Q: How can a binder cover a greasy patch of helix while satisfying the glutamates, lysines and exposed backbone around it? That is the problem on this putative pterin-4-alpha-carbinolamine dehydratase from Alphaproteobacteria.

Target: MIFSGKKCVPCDGGLLPLTKNEAESFMENIPGWDLSSDGDKISRRFEFNDFVASLEFVNCLGSLAEEEGHHPDISFGWGYARVEFITHAINGLHENDFIMAFKTNMLFKEG

Starting minibinder, 88 residues: GKERAEKMAKELMEEFEEIEKNGDSNYMYLVERANDLFDAMEAEGIKVSQKDKIELKKYLIIGLGKNKKKRKKAKKEIKKILKKILSQ

Folding the sequences together gives this model.
């Protein structure tokens, strides 16, 4: 698990974003996520049984994001949550985005 | 029955307390262990709601987090949730 023990690091605007090819190579470690056509963000839609489960997932993801210092954009409703990561400081993807996506999958995993 | 699930829940709590005592913040290990517990419970016919699974993992994260007041509450909630899901 390439990301299992990794933590997000601060990212200043001096770094270039990952290339689309580099981002594509990381995608196999985050099943269920989609890479945008421009290669600048990743997103996944998560499904739940009801609204309470969606809300609890969003709160859990919020706790994770606060601990890691790297935050998603989230939309959610009855039975779903859509999560998007981009590193705004570089207008593209950083390893942090993939670390967060991997950990988000682990929060969703039911066994 | 549920002897395996009870053992795994006890181990999860012991591992949480050991990591907490050592000042470690590796909550992802405990999240993975919680997922293993849920798998074992489902295999033994114990139903655990999505809400309870997500809440347990949330409190495992908070329980090893930066906020000391939230850690104390989270530890209590972890014990409460484990007791609840094992009683079903």
């Amino acid at each position: 698990m390439i990301f299992s023990g990794k933590k997000c690091v601060p990212c200043d605007g001096g770094l270039l974003p990952l290339t689309k090819n580099e981002a594509e190579s990381f995608m196999e470690n985050i099943p269920g996520w989609d890479l945008s056509s421009d290669g600048d963000k990743i997103s996944r839609r998560f499904e739940f049984n009801d609204f309470v489960a969606s809300l609890e997932f969003v709160n859990c993801l919020g706790s994770l994001a606060e601990e890691e210092g790297h935050h998603p954009d989230i939309s959610f409703g009855w039975g779903y949550a859509r999560v998007e990561f981009i590193t705004h400081a570089i207008n593209g993807l950083h390893e942090n985005d993939f670390i967060m996506a991997f950990k988000t999958n682990m929060l969703f995993k039911e066994g | 029955g549920k002897e395996r699930a009870e053992k795994m829940a006890k181990e999860l709590m012991e591992e949480f307390e050991e990591i907490e005592k050592n000042g470690d913040s590796n909550y992802m290990y405990l999240v993975e262990r919680a997922n293993d517990l849920f798998d074992a419970m489902e295999a033994e016919g114990i139903k655990v709601s999505q809400k309870d699974k997500i809440e347990l993992k949330k409190y495992l994260i908070i329980g090893l987090g930066k906020n000391k007041k939230k850690r104390k509450k989270a530890k209590k909630e972890i014990k409460k949730i484990l007791k609840k899901i094992l009683s079903q």

A: The binder uses its second and third helices, mixing nonpolar and charged side chains. Every structure and effect here is a model's prediction, untested by experiment. Swapped residues are always the binder's, and the partners they touch are the target's.

Q: With the starting design as the template, what about I54V, K58W and K66A? I54 rests on F48, E56, F57 and C60, K58 salt-bridges E56, and K66's backbone hydrogen-bonds to E67.

A: The mutant is computed to be strongly unfavorable, with no reliable placement. Valine may underfill the patch or tryptophan crowd it.

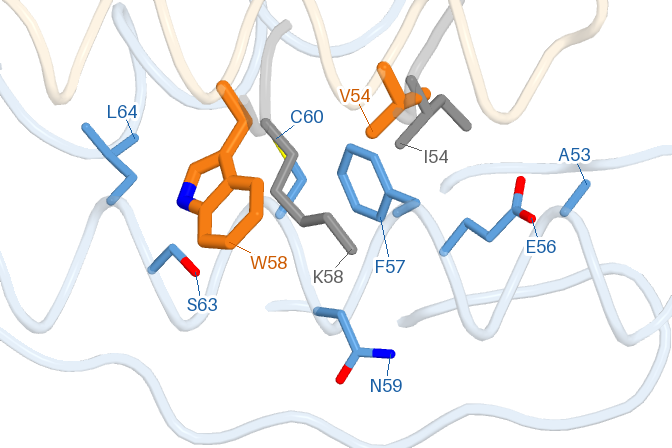
I54V and K58W near target E56, F57 and C60, with old side chains gray, new ones orange and target residues blue. Throughout, dashed lines are the polar contacts of just the one model drawn; some don't hold up in repeat predictions, and the text doesn't count them.

Q: And K58V alone, replacing the lysine against E56 and C60?

A: That is computed to be unfavorable, and the docking becomes uncertain. Valine cannot form the salt bridge, which probably matters.

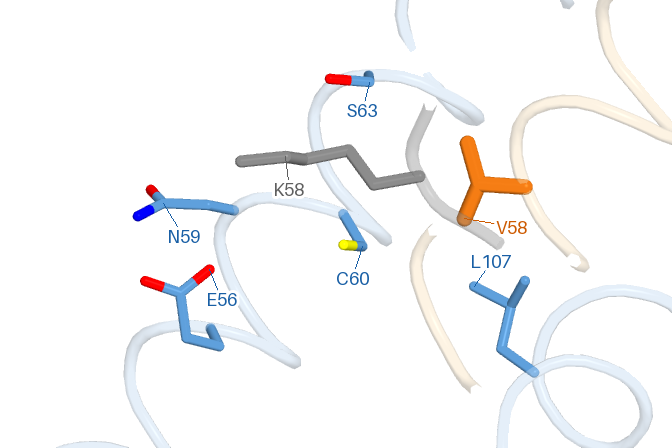
K58V beside target E56 and C60.

Q: What of Y27M, N35R and K58R? Y27 hydrogen-bonds to E68, N35 to M106's backbone, and K58 pairs with E56.

A: Together they are computed to be highly unfavorable. No dependable complex emerges, possibly because both hydrogen bonds are disturbed.

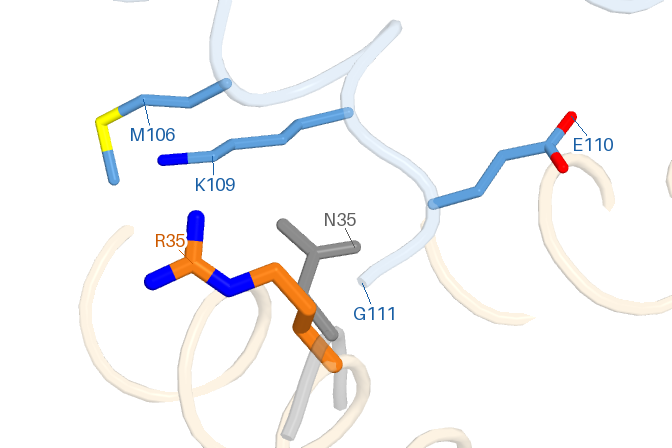
N35R near target M106, K109 and G111.

Q: F38 grazes E110, K57 bonds to the backbone of M106, L107 and K109, and K58 meets E56. How do F38L, K57E and K58A fare?

A: They are computed to be very unfavorable, leaving the pose unresolved. Glutamate cannot donate hydrogen bonds to backbone carbonyls as lysine does, a plausible contributor.

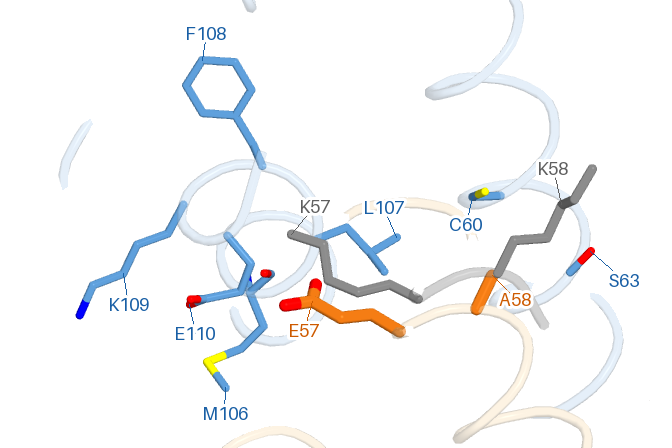
K57E and K58A with target C60, M106, L107 and K109.

Q: And E32S, D39N and I61R? E32 hydrogen-bonds to S4, D39 touches G111, and I61 lies against L64.

A: This set is computed to be strongly unfavorable, without a trustworthy pose. Putting a charge against leucine may be part of the cost.

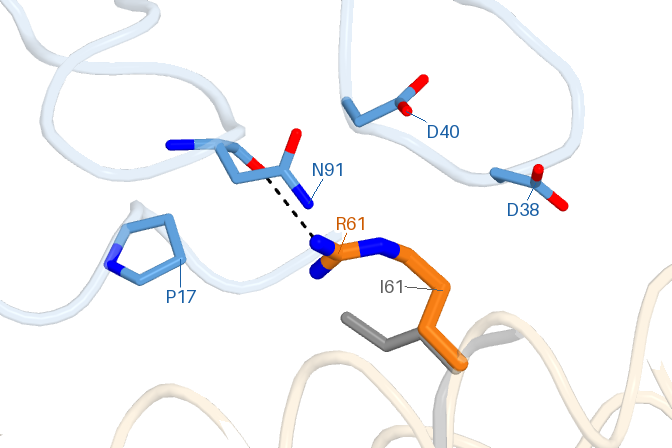
I61R with target P17, D38, D40 and N91, the old binder overlaid on the new pose.

Q: What about K66N, in the loop whose backbone bonds to target E67?

A: It is computed to be strongly favorable and becomes the template. The asparagine hydrogen-bonds to K7 and the binder shifts: its S25 and N26 bond to target G5 and S4, while its Y27 leaves L64 and E68. The benefit may belong to this whole rearrangement.

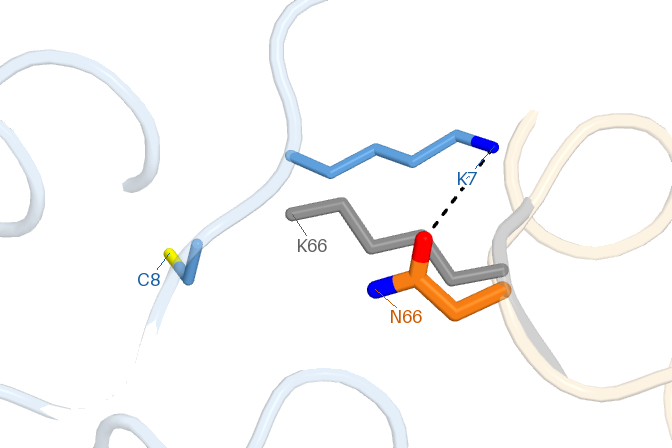
K66N with target K7 and C8, the old binder overlaid on the new pose.

Q: Binder K57 now bonds to L107's backbone, L64 brushes K7, and K70 salt-bridges E67. What do K57F, L64W and K70H do?

A: They are computed to be very unfavorable, and no clear pose results. Losing both lysines' polar contacts could explain it.

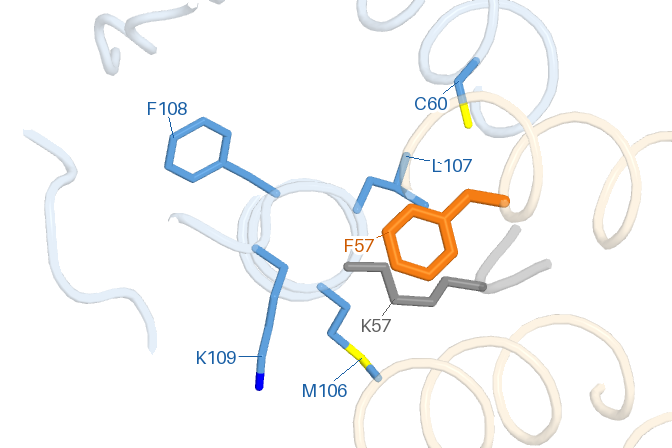
K57F near target M106, L107 and F108.

Q: How about I54Q, K58Y and I62K? I54 covers F57 and C60, K58 hydrogen-bonds to S63, and I62 contacts L64 and E67.

A: The combination is computed to be highly unfavorable. In a shifted pose, Q54 bonds to L107's backbone, Y58 lies along N59, C60 and S63, and K62 touches S63. Trading two isoleucines for polar residues probably sacrifices nonpolar burial.

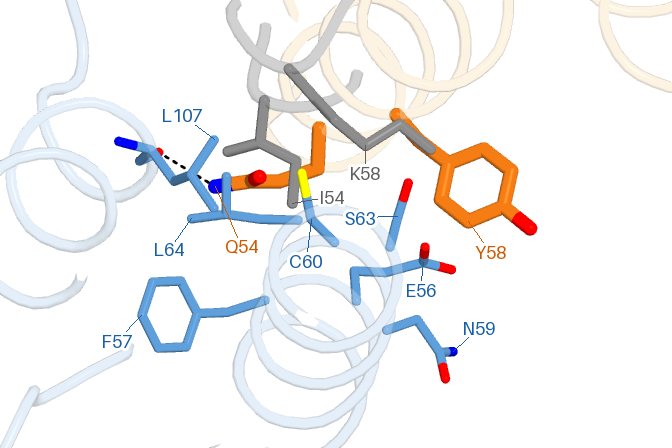
I54Q and K58Y among target E56, N59, C60, S63 and L107.

Q: And E55R, where the glutamate only skims C60?

A: It is computed to be about neutral, so the template stays. Arginine gains a salt bridge to E56, but an ion pair may barely repay the water it displaces.

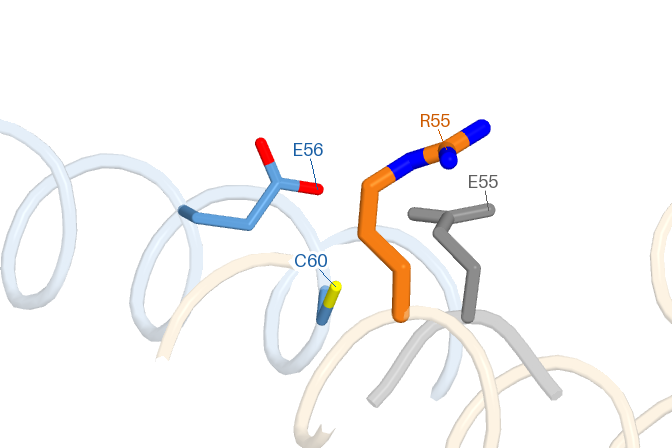
E55R beside target E56 and C60.

Q: Binder M28 leans on S4. What does M28L bring?

A: The swap is computed to be unfavorable. Leucine keeps S4 and adds F102 and M106, so the contacts don't explain the loss.

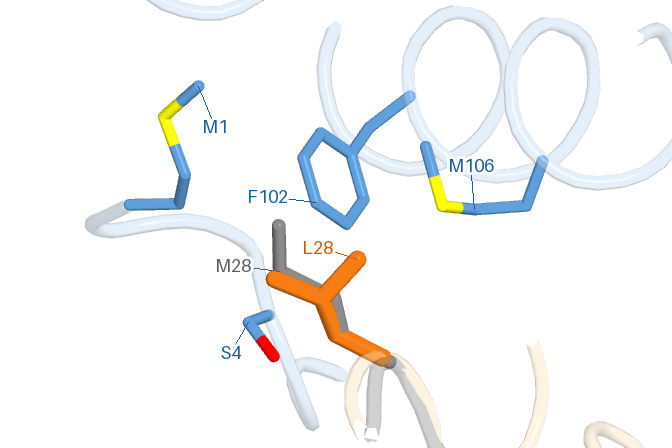
M28L with target S4, F102 and M106.

Q: What about K57M alone, at the lysine bonded to L107's backbone?

A: That is computed to be strongly unfavorable. Methionine still touches L107 but loses the hydrogen bond, and binder Q50 lets go of A53 and E56. Lysine's charged tip appears to matter more than its length.

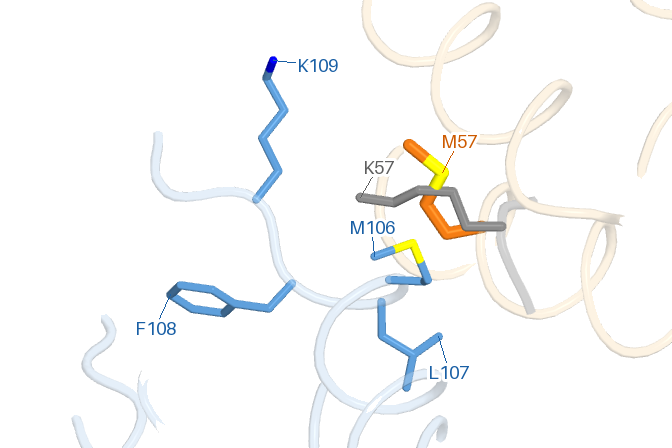
K57M beside target L107.

Q: And Y27F, V31L and E55D? Y27 sits against G5, F102, K103 and M106, V31 against M106, and E55 hardly reaches C60.

A: These are computed to be very unfavorable, with no settled docking. The missing hydroxyl or bulkier leucine might be responsible, but neither is isolated.

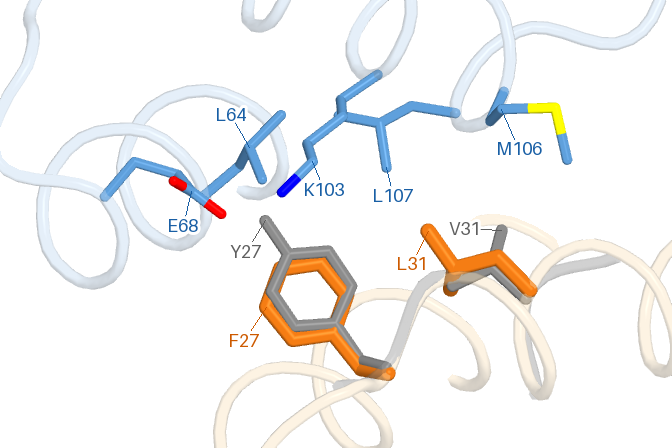
Y27F and V31L near target L64, E68 and M106, the old binder overlaid on the new pose.

Q: What if Y27R replaces that same tyrosine, with L64R and N66H changing two residues that face target K7?

A: The result is computed to be highly unfavorable, and the placement is doubtful. Added arginines near target K7 and K103 may be repelled.

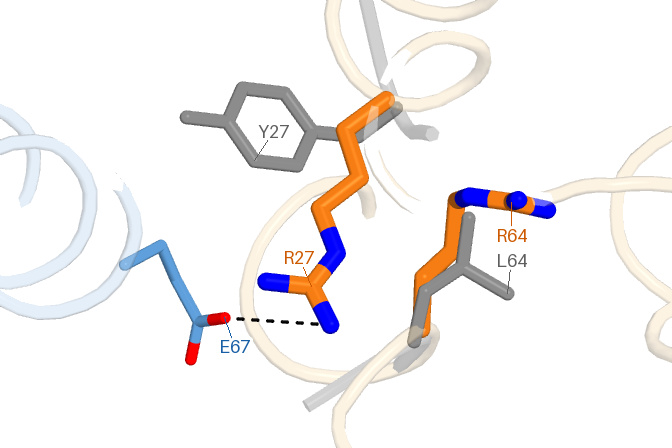
Y27R and L64R with target E67, the old binder overlaid on the new pose.

Q: How about Y27Q, K51R and N66E? Y27's partners include F102 and M106, K51 grazes E56, and N66 bonds to K7.

A: This mutant is computed to be strongly unfavorable. Q27 scarcely reaches K7, R51 touches E56, and E66's backbone bonds to E67. Lost aromatic packing is a likely factor.

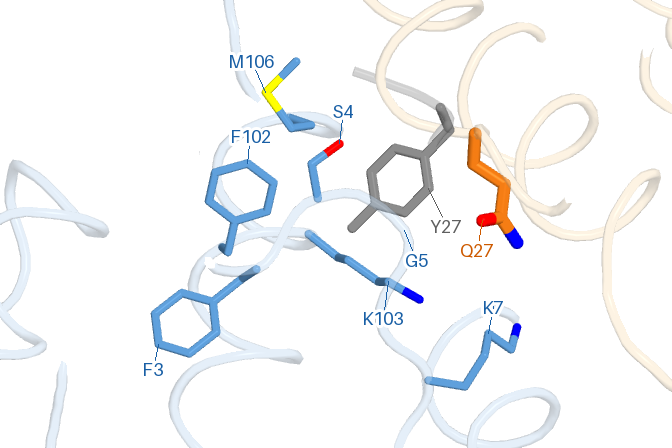
Y27Q with target K7, F102 and M106.

Q: N35 touches K109, K57 bonds to L107's backbone, and I62 covers L64 and E67. What of N35T, K57T and I62V?

A: They are computed to be very unfavorable. T35 gains a hydrogen bond to K109, but T57 loses the backbone bond and V62 keeps only E67. As with K57M, removing the lysine probably hurts.

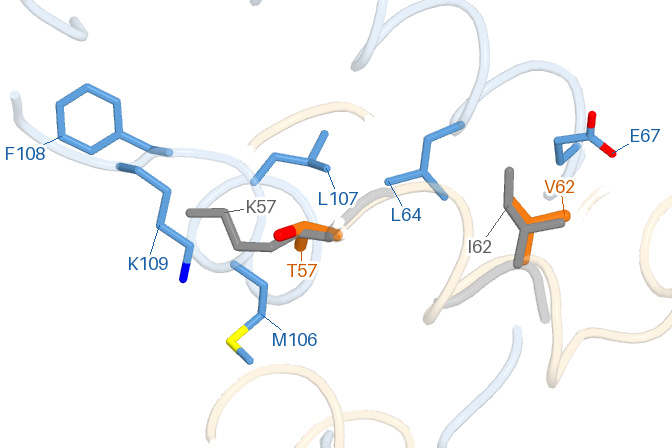
K57T and I62V near target L64, E67 and L107.

Q: And I54L, E55R and K58R? I54 rests on F57 and C60, E55 skims C60, and K58 contacts C60 and S63.

A: The trio is computed to be favorable and is carried forward. L54 meets E56 and F57, R55 touches E56, and R58 salt-bridges E56 while lying on N59 and C60. The pose shifts, returning binder Y27 to L64 and E68 as the loop releases S4 and G5. Keeping 54 nonpolar while placing arginines by the glutamate plausibly helps, though E55R alone makes little difference.

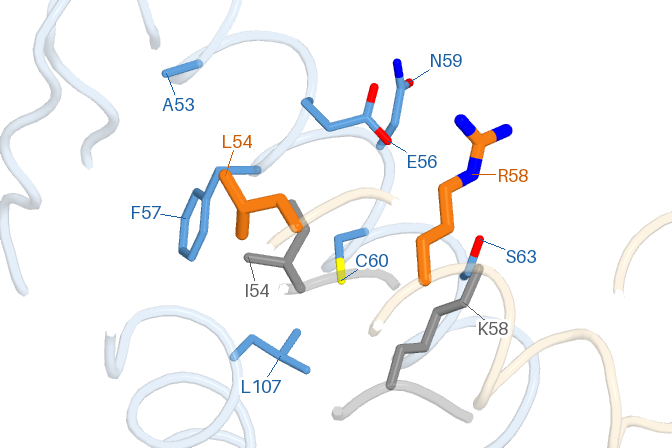
I54L and K58R against target E56, F57, N59 and C60.

Q: In this template S25 brushes K7, N35 bonds to M106's backbone, and N66's backbone bonds to E67. What about S25N, N35V and N66K?

A: The effect is computed to be roughly neutral, and the swaps are not kept. N25 bonds to K7 and K66 engages E67 further, while V35 touches K109 and G111 without the M106 bond. Gains and losses may cancel.

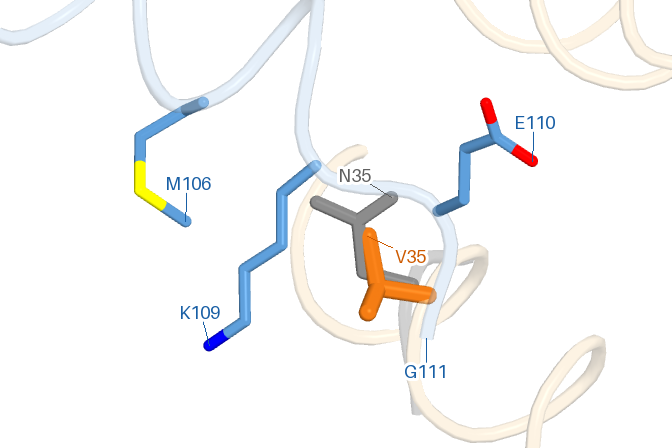
N35V near target M106, K109 and G111.

Q: And N26D, E42K and N66K? N26 and E42 have no lasting target contact, while N66 has that backbone bond to E67.

A: This is computed to be favorable, giving a new template. D26 and K42 still lack steady partners, K66 keeps the backbone bond, and binder V31 gains L107. These contacts don't clearly explain the gain, though the asparagine at 66 seems dispensable in this pose.

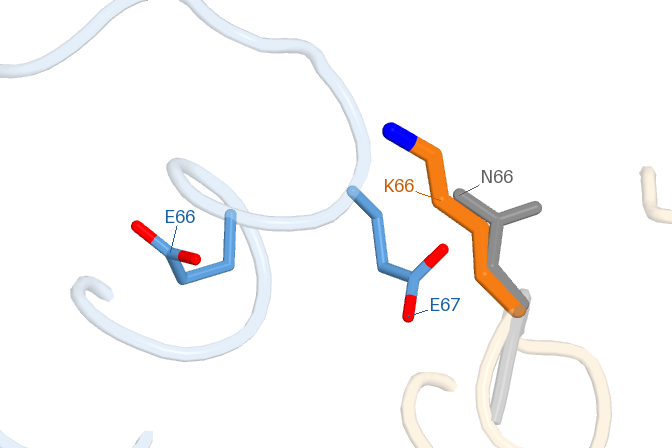
N66K beside target E66 and E67.

Q: Which design comes out best overall?

A: That one, computed to be strongly favorable relative to the start. It carries N26D, E42K, I54L, E55R and K58R, with lysine restored at 66: GKERAEKMAKELMEEFEEIEKNGDSDYMYLVERANDLFDAMKAEGIKVSQKDKLRLKRYLIIGLGKNKKKRKKAKKEIKKILKKILSQ

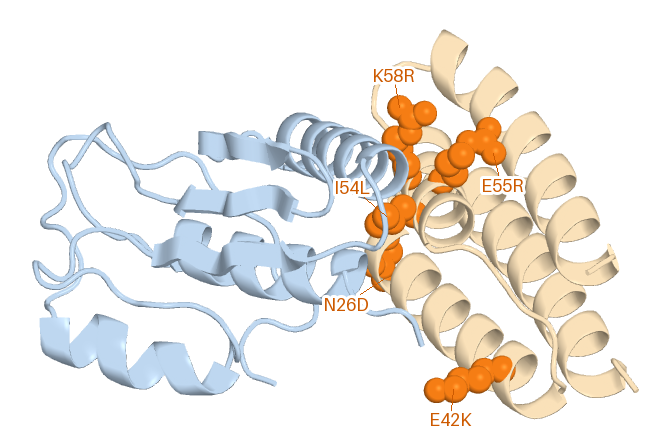
The final complex, target pale blue and binder pale orange, with side chains that differ from the start as orange spheres.

Q: So what does this target want from a binder?

A: The predictions favor lysine at binder position 57, donating hydrogen bonds to the backbone of target M106, L107 and K109, with binder N35, Q50 and K53 also holding that tail. They favor nonpolar residues at 54 and 61 over target F57 and L64, methionine at 28 and valine at 31 on M106, tyrosine at 27 reaching E68, and a long positive side chain at 58 for E56.

Single swaps argue against methionine at 57, valine at 58 and leucine at 28. Replacing binder Y27, or making 54, 61 or 62 polar, also looks risky, though that evidence comes only from combined swaps.